Mutational analysis of a nanobody designed against a PepSY domain-containing protein

The target is a PepSY domain-containing protein from Cyanophyceae, possibly a single domain of it. The site spans a helical face, neighbouring strands and nearby loops.

Target sequence: MESSVKNLPKIDVRAAVGLAQKYFNNLQDMIDSSIQSLRLEEVELSEDKQFWLITLGFDCVNSNNPLQEVPQYDREYKIFKINAETGEVESMKIREF

Starting nanobody: QVQLVESGGGLVQAGGSLRLSCAASGFTSSDYIMGWYRQAPGKEREFVAAIISVTGSTYYADSVKGRFTISRDNAKNTVYLQMNSLKPEDTAVYYCAVLIFPEYPGGDFEDYWGQGTQVTVSS

Backbone model:
Amino acid sequence: MESSVKNLPKIDVRAAVGLAQKYFNNLQDMIDSSIQSLRLEEVELSEDKQFWLITLGFDCVNSNNPLQEVPQYDREYKIFKINAETGEVESMKIREF
Amino acid sequence: QVQLVESGGGLVQAGGSLRLSCAASGFTSSDYIMGWYRQAPGKEREFVAAIISVTGSTYYADSVKGRFTISRDNAKNTVYLQMNSLKPEDTAVYYCAVLIFPEYPGGDFEDYWGQGTQVTVSS
């Protein structure tokens, strides 16, 4: 059987980053936490070119002692595995450096 | 308002070179992806190249890899596409696009496109 369709990712890098952010934003509507400084940290296409690996970073409010006059923030990272053919977000996981 | 202004298109002989520019204005975020797509008559728009503002990483379609180079002027929110060794199959309208990320969650990403610039490569 011969395929005339090249096996290029249907989801390009720009689309993949948009999908990761959209997925993240949808979860924020359901999460009662304050986050700031959302940034695109890393983008990688997997070796087999089947998945985009997108890392978003953000600051989370650390509310361990509200008697402090200034809120504390911790930097957290999430890595998104996105199917490069379909655009499905297959996982979102904590990433630690 | 966000505006994308493309320039540098034109008619060129096969084997020649062109340099496209896309100047973006009207936004303040430093976190975006900017790039180029192209569409030939009767075909779907296809990805050409992109650059990520914060990392400087670049990505290319296989059909242009090694011939095209995307670069960015950090100070001006301007990207360039240097197109070398042009072939007749590179003939298309080239569109600049930017995906701008909001700084805080709950905001929508913003997707903007230029009006396109024609590149025609003759034999």
């Amino acid at each position: 059987m011969e395929s005339s369709v090249k096996n290029l990712p249907k989801i390009d890098v720009r689309a993949a980053v948009g999908l990761a952010q959209k997925y993240f934003n949808n979860l924020q509507d359901m999460i009662d936490s304050s986050i700031q400084s959302l940034r695109l940290e890393e983008v990688e296409l997997s070796e087999d070119k089947q998945f985009w690996l997108i890392t978003l970073g953000f600051d989370c409010v650390n509310s361990n002692n509200p008697l402090q006059e200034v809120p504390q923030y911790d930097r957290e990272y999430k890595i998104f595995k996105i199917n490069a053919e379909t655009g499905e977000v297959e996982s979102m996981k904590i990433r630690e450096f | 308002q966000v505006q994308l202004v493309e320039s540098g298109g034109g008619l060129v002989q096969a084997g020649g070179s062109l340099r496209l520019s896309c100047a973006a204005s009207g936004f303040t975020s430093s976190d975006y992806i900017m790039g180029w797509y192209r569409q030939a008559p009767g075909k779907e728009r296809e990805f050409v190249a992109a650059i990520i503002s914060v990392t400087g990483s670049t990505y290319y379609a296989d059909s242009v890899k090694g011939r095209f180079t995307i670069s960015r002027d950090n100070a001006k929110n301007t990207v360039y596409l240097q197109m070398n060794s042009l072939k007749p199959e590179d003939t298309a309208v080239y569109y600049c696009a930017v995906l701008i990320f909001p700084e805080y969650p709950g905001g929508d990403f913003e997707d903007y496109w230029g009006q396109g610039t024609q590149v025609t490569v003759s034999s």

Every outcome here is computed from a predicted structure, and nothing is measured. Numbering is sequential along each chain, without an antibody scheme, and residues belong to the nanobody unless marked as the target's. Each step is compared with the reference, the best design so far, which is replaced only when predicted binding improves.

Step 1, Asp108→Ile, alters a CDR3 residue that grazes target Asn25. Predicted binding is essentially unchanged. Isoleucine only brushes target Gln21 and Asn25, probably too lightly to matter.

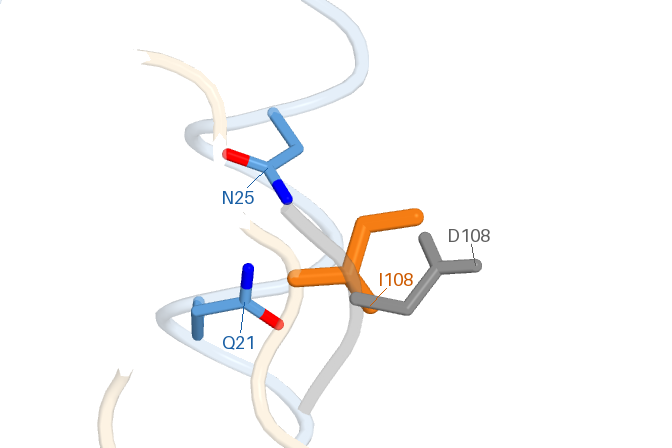
Asp108→Ile, with the old side chain gray, the new one orange, and target Gln21 and Asn25 blue. Each close-up shows one of several predicted models, with close polar atoms joined by dashes; only those that persist from model to model count as bonds in the text.

Step 2 is Tyr59→Trp in CDR2, where tyrosine lies against target Val13, Val43 and Trp52 and hydrogen-bonds to the Val43 backbone. Predicted binding is improved, and the variant becomes the reference. Tryptophan gives up that bond but also reaches target Glu44 and Leu45, while Phe101 gains target Leu56. The broader ring may cover this largely nonpolar patch better.

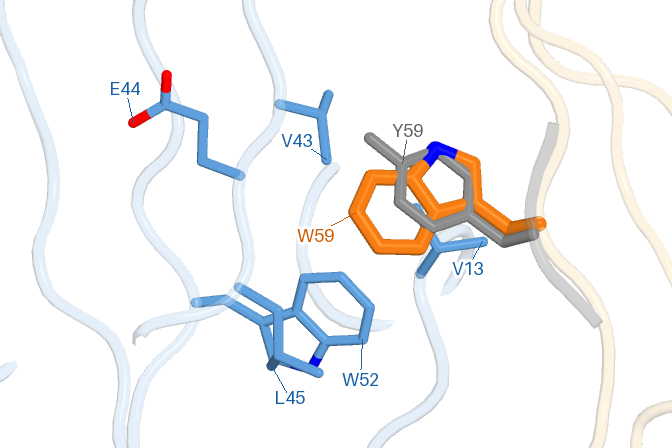
Tyr59→Trp with target Val13, Val43, Glu44, Leu45 and Trp52.

Step 3 is Asp31→Met + Thr55→His. Asp31 in CDR1 hydrogen-bonds to the target Leu40 backbone, and Thr55 in CDR2 skims target Glu41. The pair is predicted to be neutral. Methionine rests on target Arg39 and Leu40, and histidine bonds to the backbone of target Leu40 and Glu41, perhaps compensating for the lost bond.

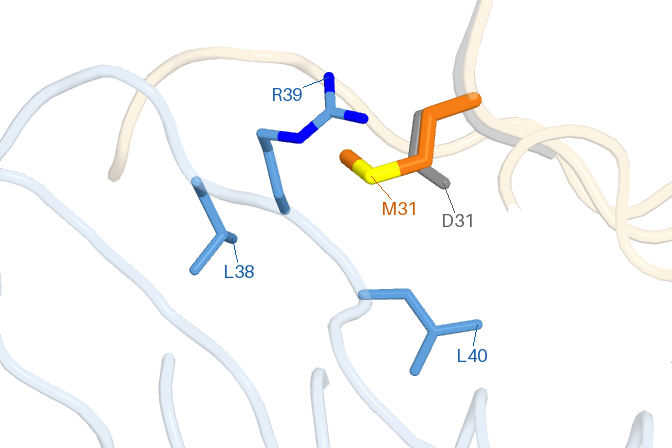
Asp31→Met with target Leu38, Arg39 and Leu40.

Step 4, Trp59→Phe + Phe109→Pro, replaces the ring covering the patch around target Val43 and a CDR3 ring touching target Gly18 and Gln21. Predicted binding holds steady. Phe59 retains target Val13, Val43 and Trp52, and proline retains target Gln21. A new salt bridge from Asp62 to target Lys49 may offset the lost packing.

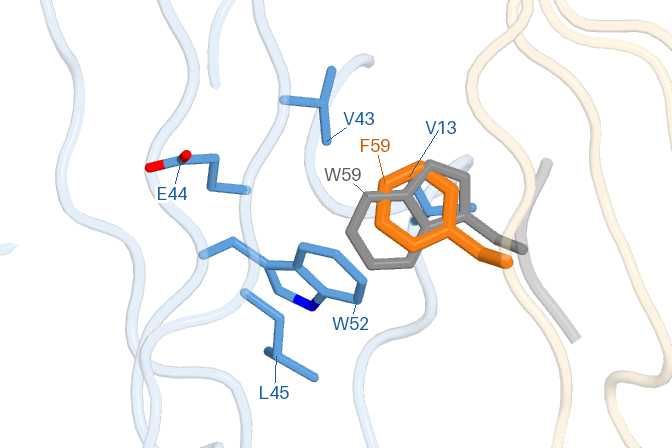
Trp59→Phe with target Val13, Val43, Glu44, Leu45 and Trp52.

Step 5, Trp59→Val + Gly107→Thr, changes the same tryptophan and a CDR3 glycine whose backbone bonds to target Asn25. Predicted binding is reduced. Valine reaches only target Val43 and Trp52, threonine makes no lasting contact, and Ile33 leaves target Arg14 and Val17. Either the missing ring or the missing bond could be responsible.

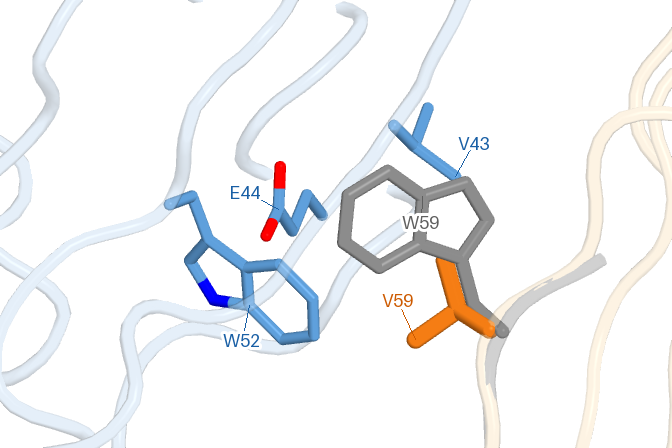
Trp59→Val with target Val43, Glu44 and Trp52, the reference overlaid on the variant's pose.

Step 6 is Ile52→Tyr + Asp111→Gln. Ile52 in CDR2 contacts target Val43, and Asp111 in CDR3 forms a salt bridge with target Arg14. The pair is expected to hurt greatly. The nanobody cannot be placed reliably, which could reflect crowding by tyrosine, loss of the charge pair, or both.

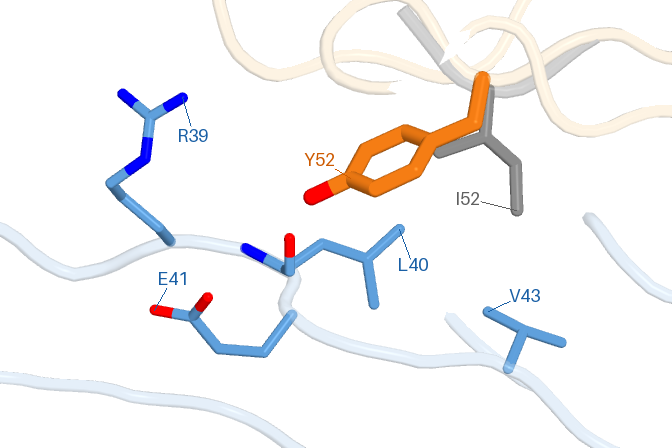
Ile52→Tyr, overlaid on the reference pose, with target Arg39, Leu40, Glu41 and Val43.

Step 7, Phe101→Ser, removes a CDR3 ring lying against target Val17, Gln21 and Leu56. Predicted binding stays about level. Serine makes no persistent contact, and the contacts do not explain why the loss is tolerated.

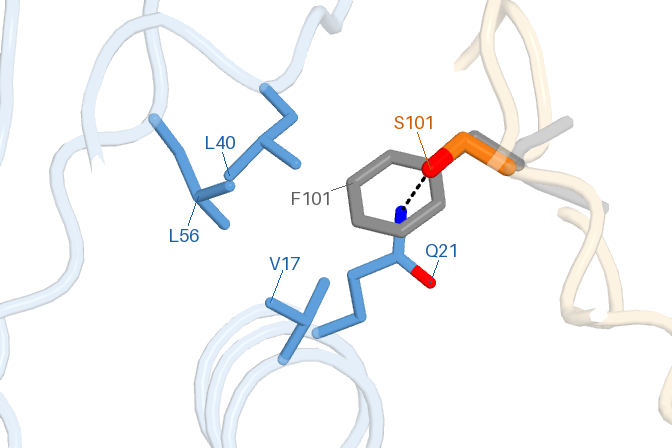
Phe101→Ser with target Val17, Gln21, Leu40 and Leu56.

Step 8 is Ile33→Asn + Glu103→Leu. Ile33 in CDR1 sits against target Arg14, Val17 and Leu40, whereas Glu103 in CDR3 grazes target Ser37 and Leu38. Predicted binding falls sharply, and no dependable complex emerges. A polar amide in a nonpolar contact is a plausible cause, although the two mutations are not separated.

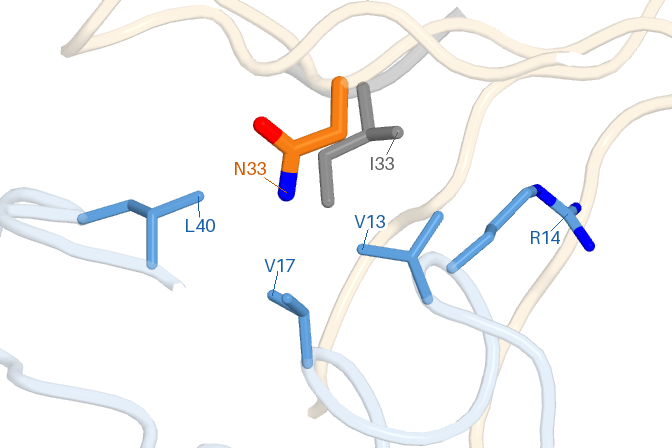
Ile33→Asn, overlaid on the reference pose, with target Val13, Arg14, Val17 and Leu40.

Step 9 applies Asp111→Gln alone to the salt-bridge partner of target Arg14. This is predicted to diminish binding severely, leaving the nanobody's placement uncertain. Neutral glutamine cannot pair charges with arginine, suggesting that the bridge is an anchor. This mutation could account for step 6, so the effect of Tyr52 remains unknown.

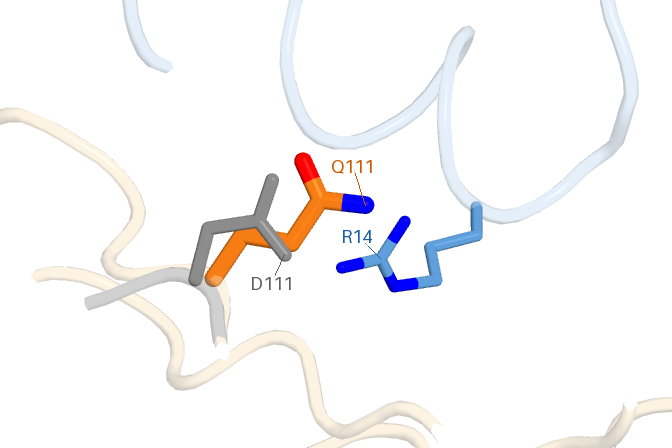
Asp111→Gln, overlaid on the reference pose, with target Arg14.

Step 10, Asp31→Phe, replaces the residue bonded to the target Leu40 backbone. It is expected to hurt. Phenylalanine leans on target Arg39 only, and Ile33 also loses target Leu40. Since methionine keeps contact with that leucine in step 3, disengaging from it may be the cost here.

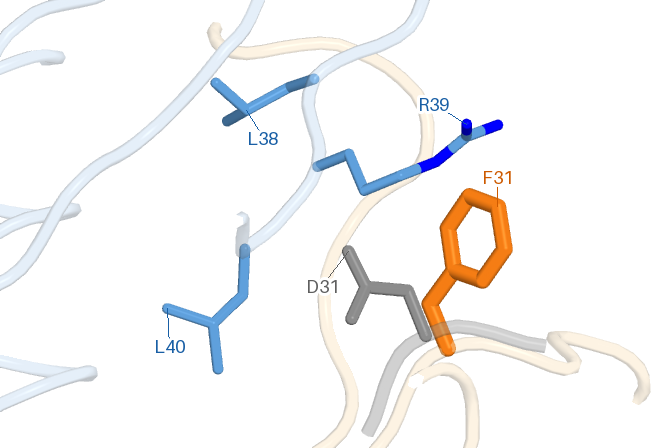
Asp31→Phe with target Leu38, Arg39 and Leu40.

Step 11, Ile33→Val + Val98→Gly, trims the residue against target Arg14, Val17 and Leu40 and a CDR3 residue that skims target Arg14. Predicted binding is improved, and both mutations enter the reference. Val33 keeps target Arg14 and Val17, Gly98 remains marginal, and Asp31 now also rests against target Leu40. Smaller residues may let the loops settle better, but neither mutation can be credited alone.

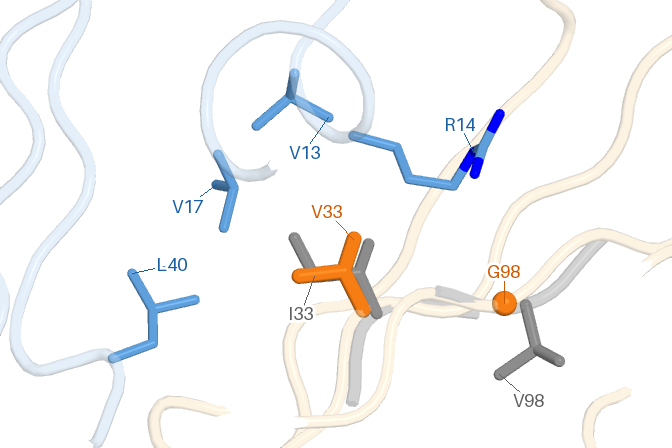
Ile33→Val + Val98→Gly with target Val13, Arg14, Val17 and Leu40.

Step 12 is Asp31→Tyr + Ile52→Ser. Asp31 engages target Arg39 and Leu40, and Ile52 touches target Val43. Predicted binding is greatly reduced, with no trustworthy arrangement to inspect. Tyrosine may share the drawback of phenylalanine at position 31, and serine may forfeit nonpolar packing.

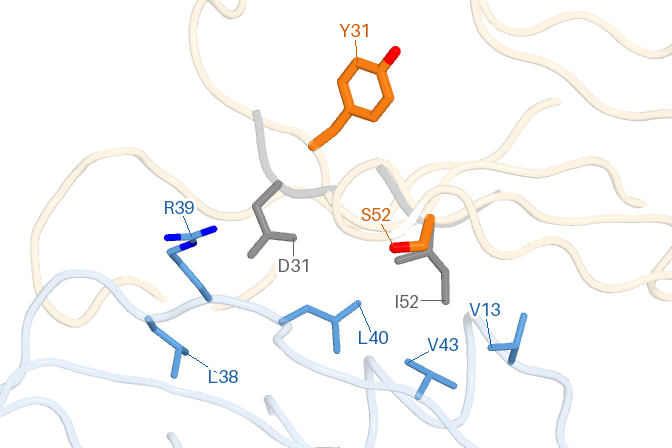
Asp31→Tyr + Ile52→Ser, overlaid on the reference pose, with target Val13, Leu38, Arg39, Leu40 and Val43.

Step 13 is Phe101→Leu + Glu103→Ile. Phe101 now contacts target Val17, Gln21, Leu38, Arg39, Leu40 and Leu56, and Glu103 shares a backbone hydrogen bond with target Ser37. The pair is predicted to diminish binding. Leucine merely brushes target Leu38, and isoleucine has no stable partner. The ring may matter more than in step 7, or the lost bond may be responsible.

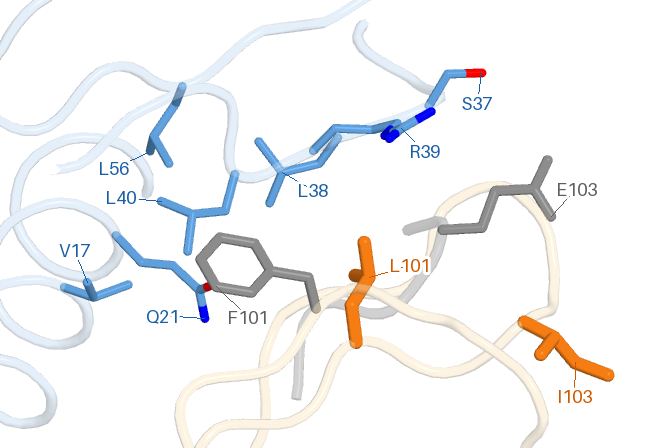
Phe101→Leu + Glu103→Ile with target Val17, Gln21, Ser37 to Leu40, and Leu56.

Step 14 is Ser30→Asp + Phe109→Ala. Ser30 in CDR1 has no lasting contact, and Phe109 touches target Gln21. The pair is predicted to boost binding and joins the reference. Asp30 forms a salt bridge with target Arg39, and alanine still meets target Gln21. Hydrogen bonds also appear from Pro105 to target Ser37, through their backbones, and from Asp108 to target Asn25. The added charge pair, a resettled CDR3, or both could explain the gain.

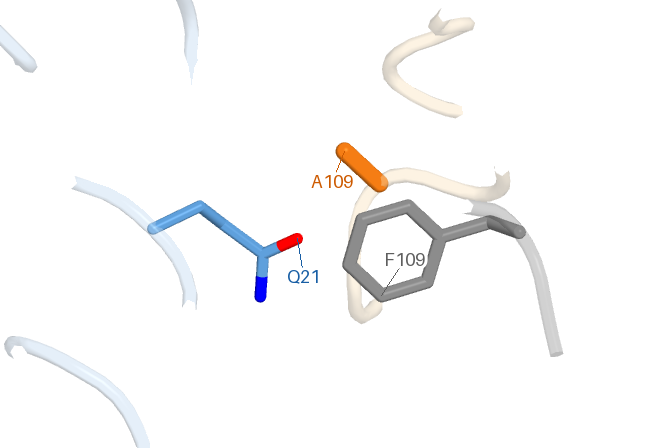
Phe109→Ala with target Gln21, the reference overlaid on the variant's pose.

Step 15 is Leu99→Pro + Phe101→Pro. Both CDR3 residues touch target Val17, and Phe101 also reaches target Leu38 to Leu40 and Leu56. Predicted binding drops steeply. Neither proline holds a contact, the nanobody shifts, and the bonds to target Ser37 and Asn25 disappear. Proline restricts the backbone, so the pair probably distorts the loop.

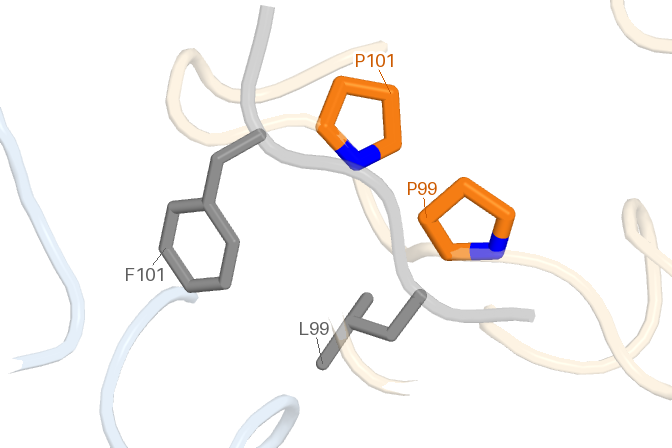
Leu99→Pro + Phe101→Pro, the reference overlaid on the variant's pose.

Step 16, Val33→Asn + Phe101→Val, changes the residue against target Arg14 and Val17 together with the same CDR3 ring. A large loss of binding is predicted, and the complex cannot be modelled with confidence. As in step 8, asparagine at position 33 is suspect but is not tested alone.

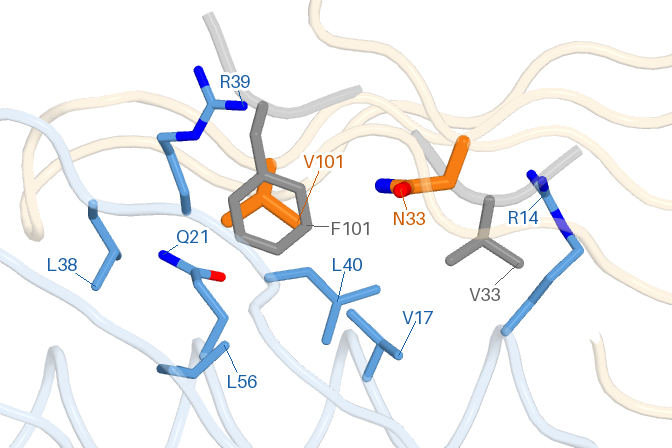
Val33→Asn + Phe101→Val with target Arg14, Val17, Gln21, Leu38 to Leu40, and Leu56.

Step 17 is Ile52→Val + Trp59→Tyr. Ile52 meets target Val43, while Trp59 covers target Val13, Leu45 and Trp52. Predicted binding is about the same. Of these contacts only target Leu45 is lost, suggesting that a smaller aromatic ring suffices in this setting, despite the result of step 2.

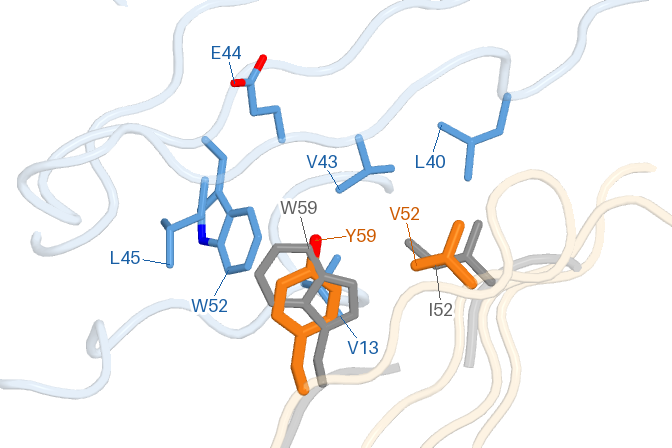
Ile52→Val + Trp59→Tyr with target Val13, Leu40, Val43 to Leu45, and Trp52.

Step 18 is Asp31→Gln + Gly98→Tyr. Asp31 contacts target Arg39 and Leu40, bonding to the latter's backbone, and Gly98 grazes target Arg14. The pair is expected neither to help nor to hurt. Glutamine bonds to the backbone of target Leu38 and Leu40, apparently filling aspartate's role, while tyrosine hardly engages the target.

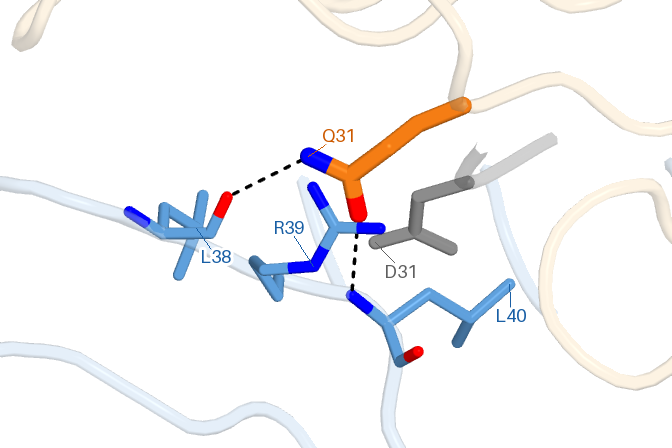
Asp31→Gln with target Leu38, Arg39 and Leu40.

The best design is the reference from step 14, carrying Ser30→Asp + Ile33→Val + Tyr59→Trp + Val98→Gly + Phe109→Ala. Its predicted binding is far better than that of the starting nanobody, and its interface is modelled with confidence.

Final nanobody: QVQLVESGGGLVQAGGSLRLSCAASGFTSDDYVMGWYRQAPGKEREFVAAIISVTGSTWYADSVKGRFTISRDNAKNTVYLQMNSLKPEDTAVYYCAGLIFPEYPGGDAEDYWGQGTQVTVSS

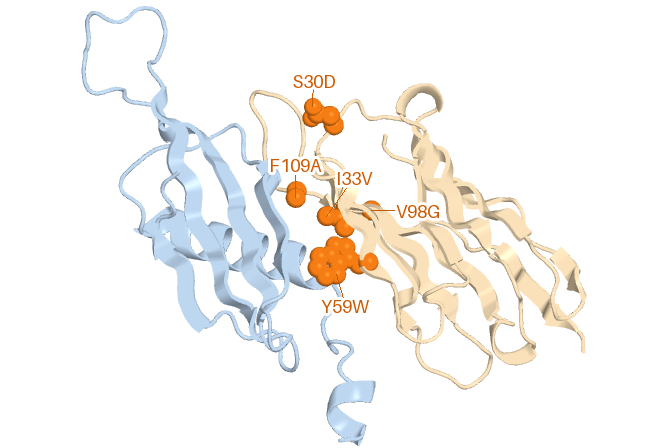
The final complex, with the target pale blue, the nanobody pale orange and side chains that differ from the start as orange spheres.

The predictions favor a binder that surrounds target Arg14, with Asp111 supplying the opposite charge and framework Tyr37 and Trp113 alongside. They also favor nonpolar cover for target Val13, Val17 and Val43, from aliphatic residues at positions 33, 52 and 99 and an aromatic ring at 59. Near target Arg39 and Leu40, the preferred design has an acid at 30 and a residue at 31 that stays engaged with the leucine. Phe101 spans helix and strand in the final model, although it is dispensable in an earlier one. Glutamine at 111 and phenylalanine at 31 are each predicted to hurt on their own. On the weaker evidence of paired mutations, the predictions also discourage asparagine at 33, serine at 52, valine at 59 and prolines at 99 and 101.